# Changes to a nanobody against a DUF3219 family protein

The target, a DUF3219 family protein from Bacillaceae: MKDTVLLNQTELKPYSFKKETADNGAVKITMDFKVHSSNYHEITTLLYNQTLEVNVLGEDLSFKGTIINYSASLTNLYVEGAAGDFHLELLEIQ

The starting nanobody, numbered sequentially along its chain: QVQLQESGGGVVGPGGSLRLACAFSGRTFEDYDIAWFRQTPGEERDFVAAIGAYLGFTSYGDFVEGRFTITRDNAKNTVNLQMNFLKPEDTADYYCAAKDGDSSSVEFDYWGQGTQVTVSS

Computed backbone of the complex, before any changes:
């Protein structure tokens, strides 16, 4: 079941989502989502924050996290209608 | 006012390398997406590469095929395009362009005057 994820107040609808618990009990989220030319600037500005408030709707999961890994599979988002794939890994701050 | 100045163009043989530079001035460099485009006479501009504001995501046109690398140096307000394994079809005028990283438009608002790259056959 794919859940809606809020980072701060920005809504993401990942097409791939995984929740894990690290050895120290911290929550880790891994997700893949589409970024479009129309919202690329919003997403890059959002991900520039050092910490993010994470809310996973439908799983009643909320935590403050930091980005531990990210990557993108892009060719060109400067063409209207273009989309890229973003990969994001977030770890709960203890 | 944002101003862009390209440099580093020239003539090389096939398989050669060139390093283009784009000097940025007039505003806060870190807030801008910077891209390279190229154009041959009578054709539309082709997207070559871009490096984003803030996180610095890079993207490349399909024809690049891993041969070019775009980098930015926020301390020097420059963007560089390292061009390797050059082919005759890479011959073009190369333009640096800038777009406000906070803008939702896909269009680049500021353009340099261009620098010529010629790969002799």
């Amino acid at each position: 079941m794919k859940d809606t994820v809020l980072l701060n107040q920005t809504e993401l609808k990942p097409y791939s989502f995984k929740k894990e618990t690290a050895d120290n009990g911290a929550v880790k989220i891994t997700m893949d989502f589409k970024v479009h030319s129309s919202n690329y600037h919003e997403i890059t500005t959002l991900l520039y924050n050092q910490t993010l408030e994470v809310n996973v709707l439908g799983e009643d999961l909320s935590f403050k996290g930091t980005i531990i890994n990210y990557s993108a599979s892009l060719t060109n988002l400067y063409v209207e209608g273009a989309a890229g794939d973003f990969h994001l890994e977030l770890l709960e701050i203890q | 006012q944002v101003q862009l100045q390209e440099s580093g163009g020239g003539v090389v043989g096939p398989g050669g390398s060139l390093r283009l530079a784009c000097a940025f001035s007039g505003r806060t460099f870190e807030d801008y997406d910077i891209a390279w485009f190229r154009q041959t006479p009578g054709e539309e501009r082709d997207f070559v590469a871009a490096i984003g504001a803030y996180l610095g995501f890079t993207s490349y046109g399909d024809f690049v095929e891993g041969r070019f690398t775009i980098t930015r140096d926020n301390a020097k307000n420059t963007v560089n395009l390292q061009m390797n394994f050059l082919k005759p079809e890479d011959t073009a005028d190369y333009y640096c362009a800038a777009k406000d990283g906070d803008s939702s438009s896909v269009e680049f608002d500021y353009w340099g005057q261009g620098t010529q790259v010629t790969v002799s056959s």

Every structure and every effect on binding described here was computed, and none was measured.

## Phenylalanine in place of Leu55, glutamate in place of Asp102

Predicted affinity was compromised by these two changes, in the binder's CDR2 and CDR3 respectively. The comparison was with the parent, meaning the best design so far, which here was the starting nanobody. Neither design had a reliable placement on the target, so the loss could not be traced to either enlarged side chain.

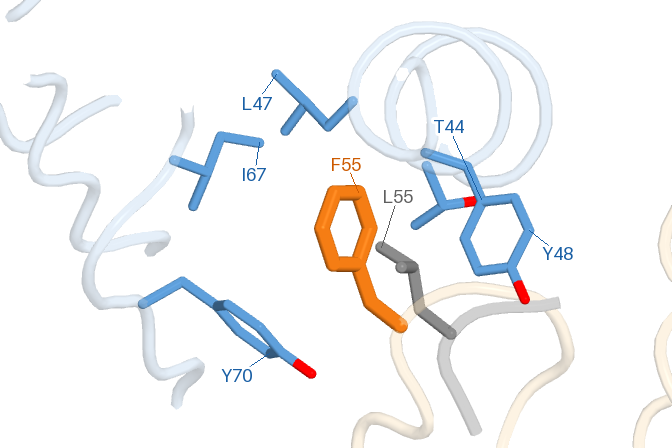
Phenylalanine in place of binder Leu55 near target Thr44, Leu47, Tyr48 and Tyr70, with the old side chain gray, the new one orange and target residues blue. Only one of the repeated predictions is pictured each time, with dashes for its possible hydrogen bonds; the discussion ignores those that don't recur across predictions.

## Histidine in place of Phe108

This CDR3 change is worth a look because it impaired predicted binding. Histidine kept a flat ring but made it smaller and more polar. With the binding position uncertain before and after, no contact could explain the decline.

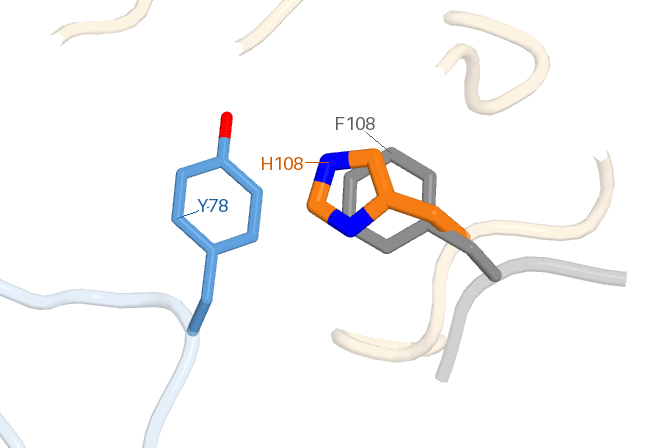
Histidine in place of binder Phe108, with target Tyr78.

## Tryptophan in place of Leu55, isoleucine in place of Phe108

This mutant was predicted to bind more loosely than the parent. CDR2 gained a bulky ring while CDR3 lost one. The placement remained unresolved, and the effects of the two changes could not be separated.

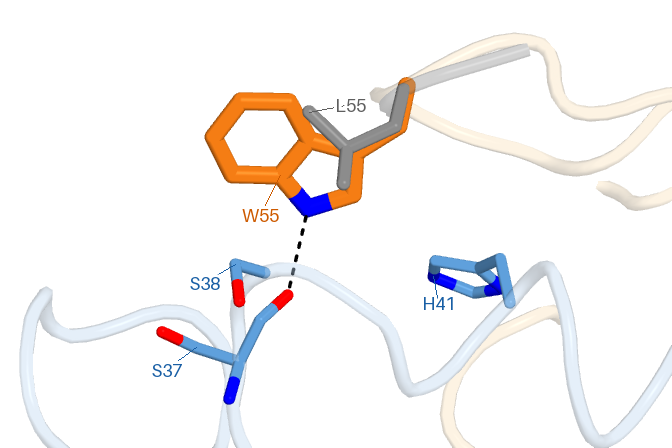
Tryptophan in place of binder Leu55 near target Ser37, Ser38 and His41, with the old binder overlaid on the new pose.

## Tyrosine in place of Phe108

The predicted consequence of tyrosine here was weakened binding. It added only a hydroxyl to the binder's ring, yet fared poorly, as histidine had. Together the two suggested that position 108 disfavored polar rings, although no trustworthy contacts supported that inference.

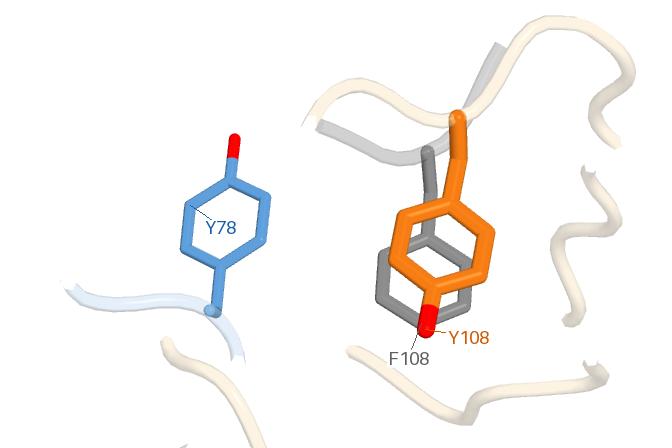
Tyrosine in place of binder Phe108, with target Tyr78.

## Lysine in place of Ala50, alanine in place of Gly52

These CDR2 changes made computed binding weaker. One introduced a long, charged side chain, and the other restricted a flexible backbone. Either could have been costly, but the model offered no dependable interface on which to judge them.

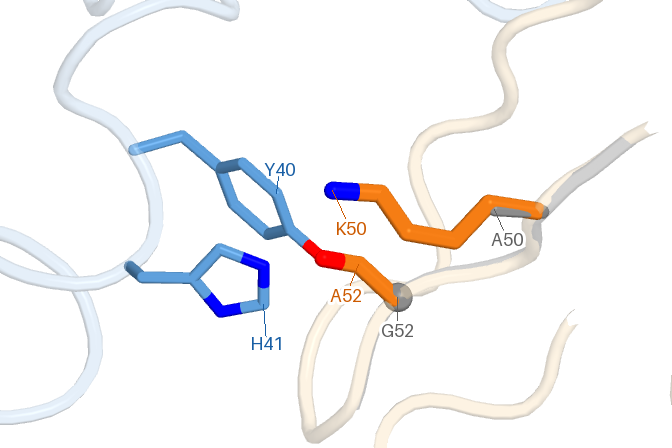
Lysine in place of binder Ala50 and alanine in place of Gly52 near target Tyr40 and His41, with the old binder overlaid on the new pose.

## Asparagine in place of Ser59, glycine in place of Phe108

In this mutant, the modelled interaction with the target was weakened. CDR2 acquired a short amide and CDR3 lost an entire aromatic side chain. Docking was still uncertain, and the pairing left the effect of asparagine itself unknown.

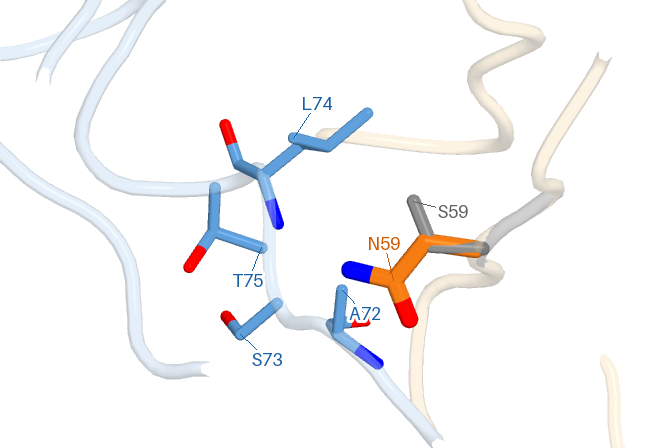
Asparagine in place of binder Ser59 near target Ala72, Ser73, Leu74 and Thr75, with the old binder overlaid on the new pose.

## Glycine in place of Asp102

Predicted affinity was essentially unaltered by glycine at this CDR3 position. Removing the carboxylate had little apparent cost, but it did not settle the nanobody on the target either. The starting design remained the parent.

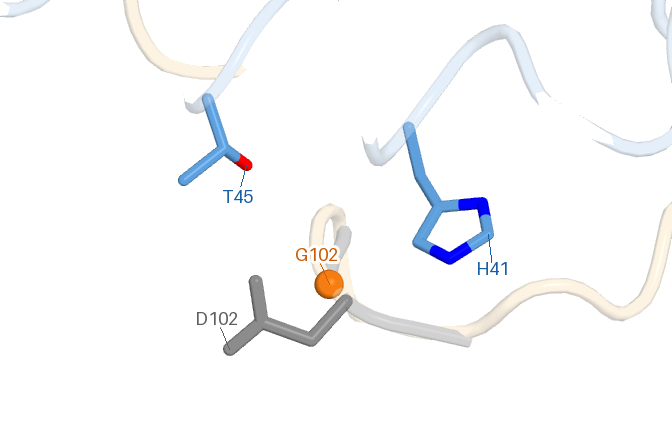
Glycine in place of binder Asp102, with target His41 and Thr45.

## Aspartate in place of Ser103, glycine in place of Val106

This pair deserves a look because it impaired computed binding. It gave CDR3 another negative charge and removed a hydrophobic side chain. Neither mutant nor parent was placed with confidence, so the cause stayed open.

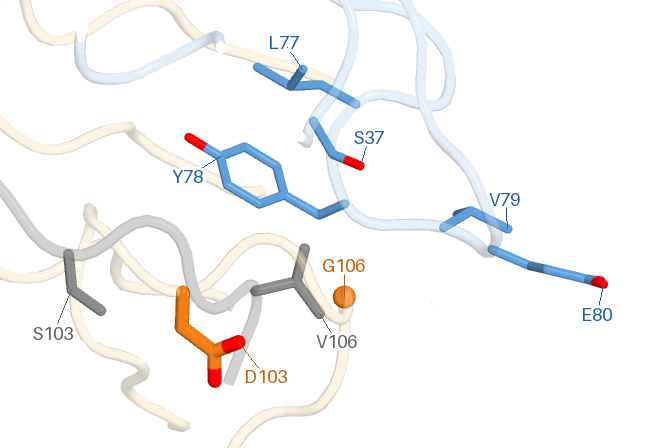
Aspartate in place of binder Ser103 and glycine in place of Val106, with target Ser37 and Leu77 through Glu80.

## Arginine in place of Leu55

The arginine mutant was expected to be a looser binder than the parent. As a lone change, it showed that the prediction preferred a compact hydrocarbon to a long, positive side chain at this CDR2 position. There were no reliable contacts to say why.

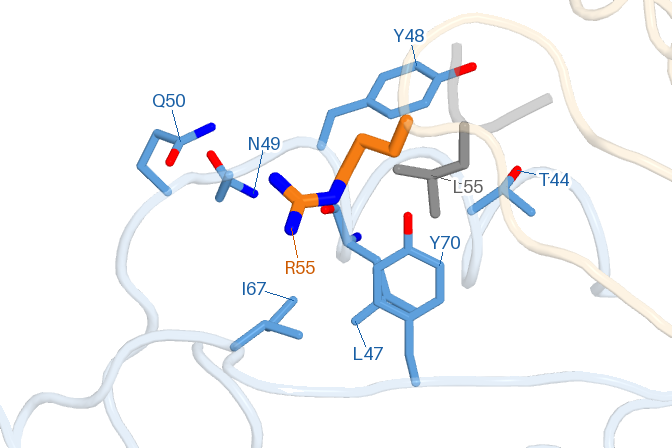
Arginine in place of binder Leu55, with target residues including Thr44, Leu47, Tyr48 and Tyr70.

## Leucine in place of Val106

The predicted consequence of leucine here was strengthened binding. The valine design had no settled position, whereas this mutant docked convincingly, with its Leu106 resting against target loop residues Ser37, Tyr78, Val79 and Glu80. Leucine reaches one carbon farther than valine, which plausibly let CDR3 meet the nonpolar surfaces of target Tyr78 and Val79. This mutant became the parent.

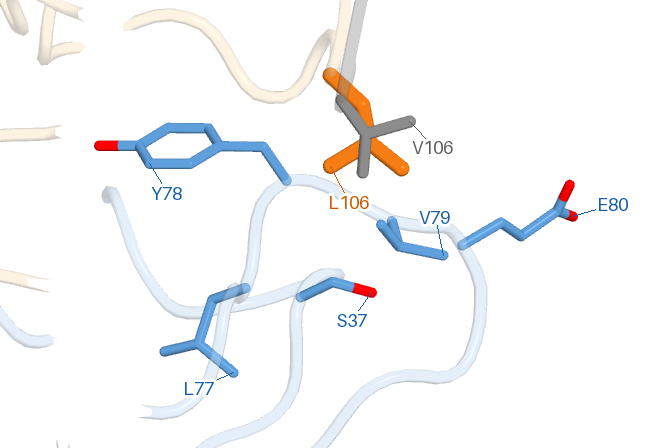
Leucine in place of binder Val106, with target Ser37 and Leu77 through Glu80.

## Leucine in place of Asp31, glycine in place of Leu106

Together these changes made predicted binding much weaker, and the placement became unreliable again. In the parent, Asp31 of CDR1 had no consistent contact with the target, while Leu106 lay against target Ser37 and Tyr78 through Glu80. Loss of that packing was the likelier cause, though the CDR1 change could have contributed.

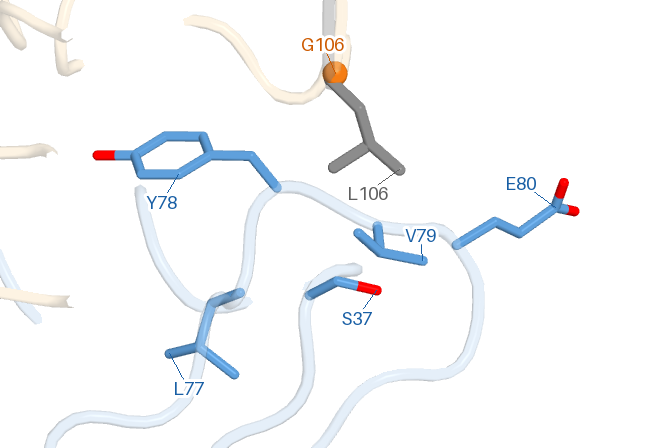
Glycine in place of binder Leu106 near target Ser37 and Leu77 through Glu80, with the mutant overlaid on the parent's pose.

## Aspartate in place of Gly101

In this mutant, the computed interaction was preserved at about the parent's level. Gly101 of CDR3 had only grazed the target's helical His41 and Thr45. Asp101 made a backbone hydrogen bond with target Tyr40, but the nanobody also sat differently, so this was not simply an addition to the old interface. The change was not kept.

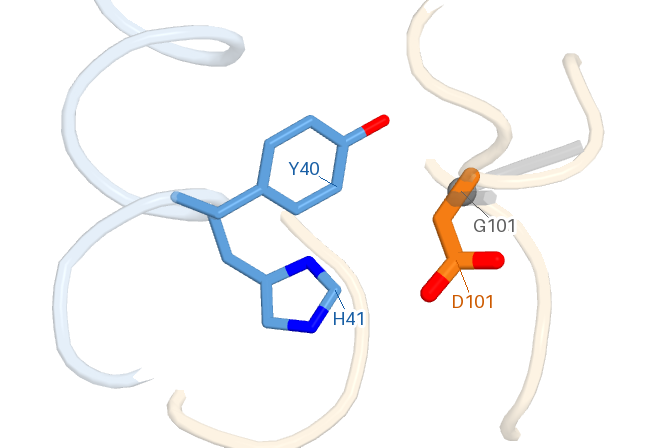
Aspartate in place of binder Gly101 near target Tyr40 and His41, with the old binder overlaid on the new pose.

## Methionine in place of Leu55, glutamate in place of Leu106

Predicted affinity was severely compromised by this pair, and no dependable docking remained. The parent's Leu55 had nestled against target Leu47, Tyr48 and Tyr70, with a backbone hydrogen bond to Tyr70. Methionine kept the hydrophobic character there but altered the shape. Glutamate put a negative charge where Leu106 had met target Tyr78, Val79 and the likewise negative Glu80. That looked the harsher mismatch, but neither change was tested alone.

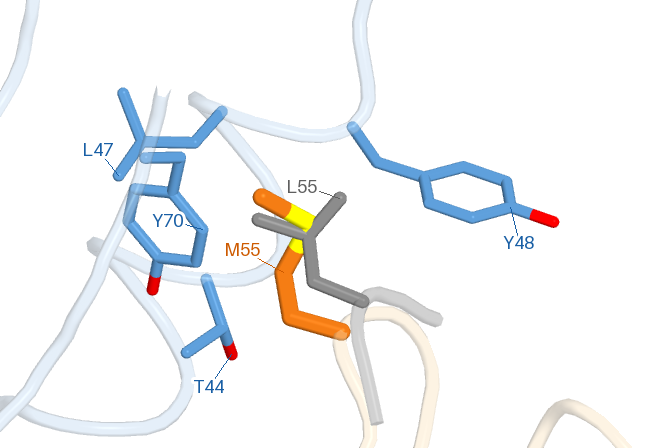
Methionine in place of binder Leu55, with target Thr44, Leu47, Tyr48 and Tyr70.

## Tryptophan in place of Asp33, lysine in place of Phe108

This mutant merits attention because it greatly impaired modelled binding. Both original residues had leaned on target Tyr78, and Asp33, in CDR1, had also hydrogen-bonded to it. Tryptophan replaced that small polar partner with a large ring, while lysine replaced an aromatic neighbor with a charged chain. The mutant could not be placed reliably, perhaps because two contacts with the same tyrosine were disturbed at once.

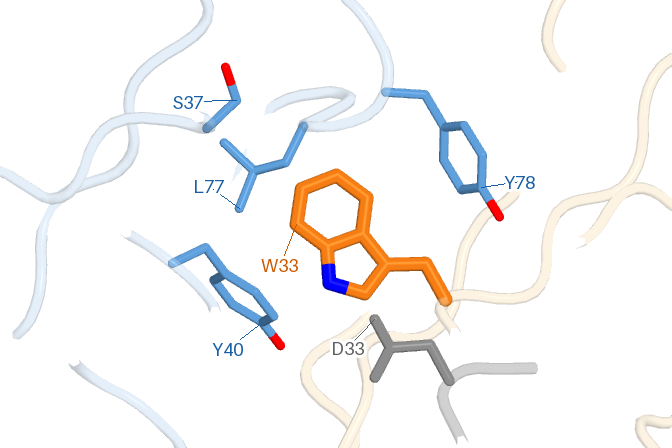
Tryptophan in place of binder Asp33, with target Ser37, Tyr40, Leu77 and Tyr78.

## Phenylalanine in place of Leu106

The phenylalanine mutant was predicted to bind far more loosely than the parent. Leucine's fit against target Ser37, Tyr78, Val79 and Glu80 gave way to an uncertain placement. Hydrophobicity alone was apparently insufficient. Valine may have been too short for this spot, and phenylalanine too broad and rigid.

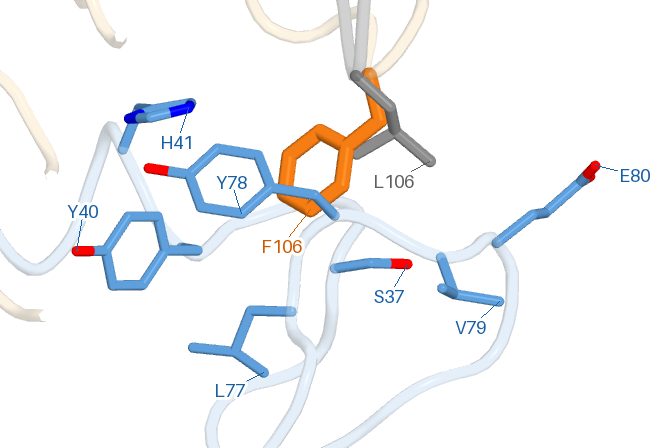
Phenylalanine in place of binder Leu106, with target Ser37, Tyr40, His41 and Leu77 through Glu80.

## Leucine in place of Phe57, glutamine in place of Ser59

The predicted consequence of these CDR2 changes was greatly strengthened binding. Phe57 had lain against target Thr44, Tyr70, Ser71, Ala72 and Phe86. The smaller Leu57 kept the strand residues Tyr70, Ala72 and Phe86, gave up Thr44 and Ser71, and added Leu74. Ser59 had contacted only target Leu74, whereas Gln59 also reached Leu77 and hydrogen-bonded to its backbone.

Neighboring binder residues adjusted too. Leu55 gained target Thr44, while Tyr60 lost its packing against target Leu74 and shifted its backbone hydrogen bond from Leu74 to Thr75. A less bulky residue at 57 and a longer polar one at 59 may have seated CDR2 better, but neither could be credited alone. Both were carried into the new parent.

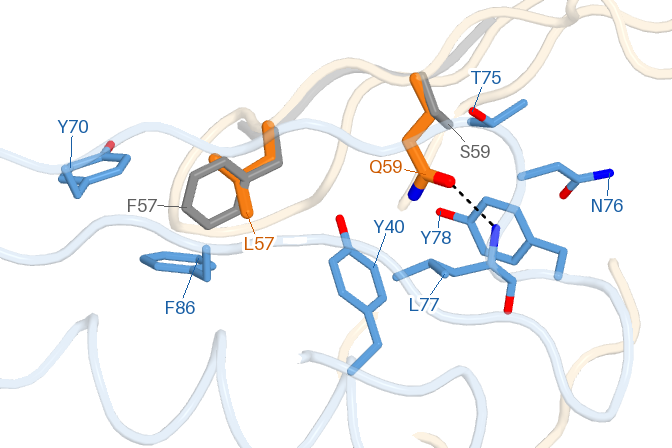
Leucine in place of binder Phe57 and glutamine in place of Ser59, with target residues including Tyr70, Thr75, Leu77 and Phe86.

## Glutamate in place of Tyr54

This CDR2 change made computed binding much weaker. The binder's Tyr54 had rested against Tyr48 in a target helix, and with glutamate the docking was no longer credible. A carboxylate was probably a poor substitute for a broad ring beside that aromatic surface.

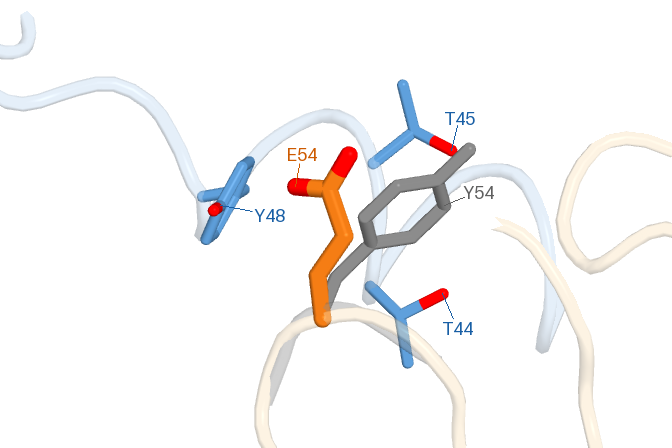
Glutamate in place of binder Tyr54 near target Thr44, Thr45 and Tyr48, with the mutant overlaid on the parent's pose.

## Phenylalanine in place of Thr58, serine in place of Asp102

In this mutant, the predicted interaction with the target was strengthened. Position 58 of CDR2 only brushed target Leu74, both before and after. In CDR3, Asp102 had hydrogen-bonded to target Thr45, while Ser102 made just glancing contact with His41 and Thr45. These contacts did not explain the gain, though they suggested that the hydrogen bond was dispensable. Both changes entered the parent, with their separate effects unknown.

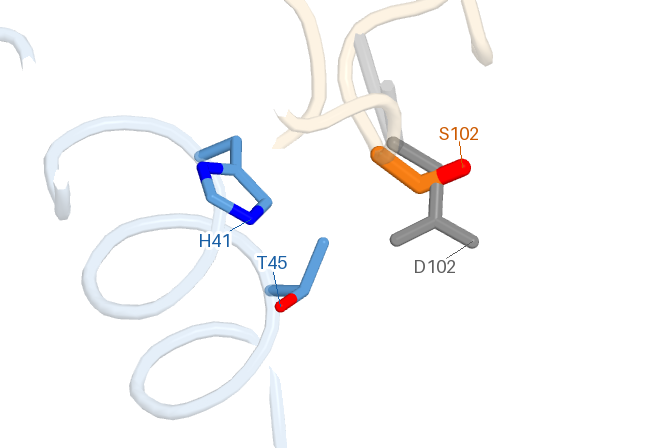
Serine in place of binder Asp102, with target His41 and Thr45.

## Leucine in place of Tyr54, isoleucine in place of Leu57

Predicted affinity was badly compromised by these CDR2 changes, and the nanobody lost its well-defined position. The parent's Tyr54 had covered target Thr44, Thr45 and Tyr48, while Leu57 fitted against Tyr70, Ala72, Leu74 and Phe86. Leucine removed the ring at 54, and isoleucine moved the branch at 57 closer to the backbone. The result agreed with a need for the ring, as glutamate had suggested, but either change could have been responsible.

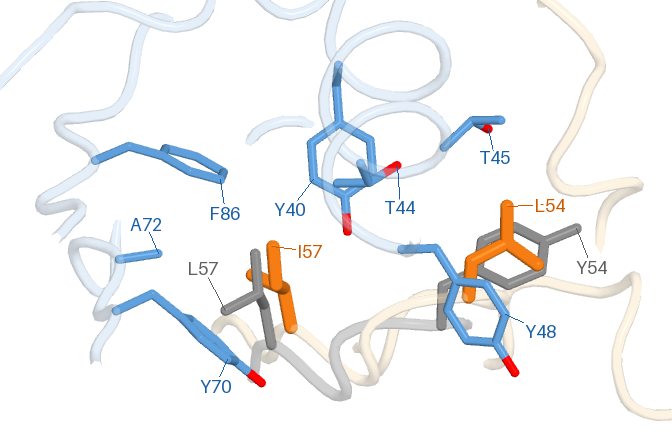
Leucine in place of binder Tyr54 and isoleucine in place of Leu57, with target residues including Thr44, Thr45, Tyr48, Tyr70, Ala72 and Phe86.

## The final design and what the target wants

The best design carried leucine in place of Phe57, phenylalanine in place of Thr58, glutamine in place of Ser59, serine in place of Asp102 and leucine in place of Val106. It had a confidently modelled interface and was predicted to bind far better than the starting nanobody.

Its sequence: QVQLQESGGGVVGPGGSLRLACAFSGRTFEDYDIAWFRQTPGEERDFVAAIGAYLGLFQYGDFVEGRFTITRDNAKNTVNLQMNFLKPEDTADYYCAAKDGSSSSLEFDYWGQGTQVTVSS

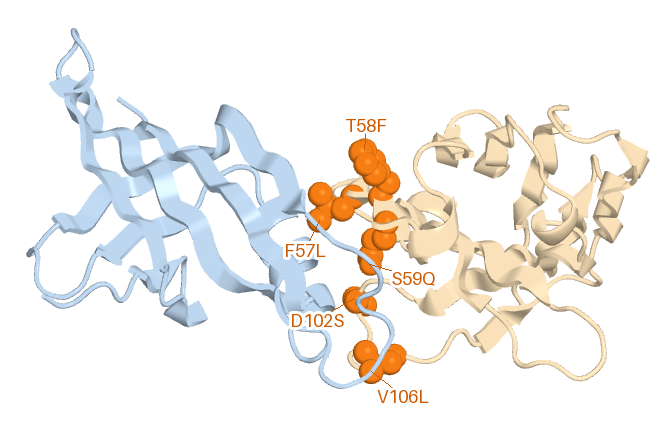
The final complex, with the target pale blue, the binder pale orange and the side chains that differ from the start as orange spheres.

The predictions favored a binder that surrounded Tyr78 in the target's loop. Binder Asp33 hydrogen-bonded to it, while framework Phe47 joined Ala50, Lys99, Leu106 and Phe108 in packing against it. Position 106 called for a medium-sized aliphatic side chain, with leucine preferred to valine and phenylalanine. At 108, phenylalanine outperformed the more polar rings, though only in designs of uncertain placement.

Along the target's helical and strand surfaces, the predictions favored a largely hydrophobic CDR2. That meant an aromatic Tyr54 over target Thr44, Thr45 and Tyr48, Leu55 against Thr44, Leu47, Tyr70 and Phe86, and Leu57 against Tyr70, Ala72, Leu74 and Phe86. Leu57 was favored together with Gln59, whose long polar side chain could reach the backbone of target Leu77. Binder positions 101 and 102 appeared more forgiving.

The clearest things to avoid, by these predictions, were a negative charge at binder position 54, a positive charge at 55 and a bulky ring at 106. Mutants that stripped or charged position 106, or replaced Asp33 and Phe108 together, also fared very poorly, so the predictions favored leaving the contacts around target Tyr78 intact.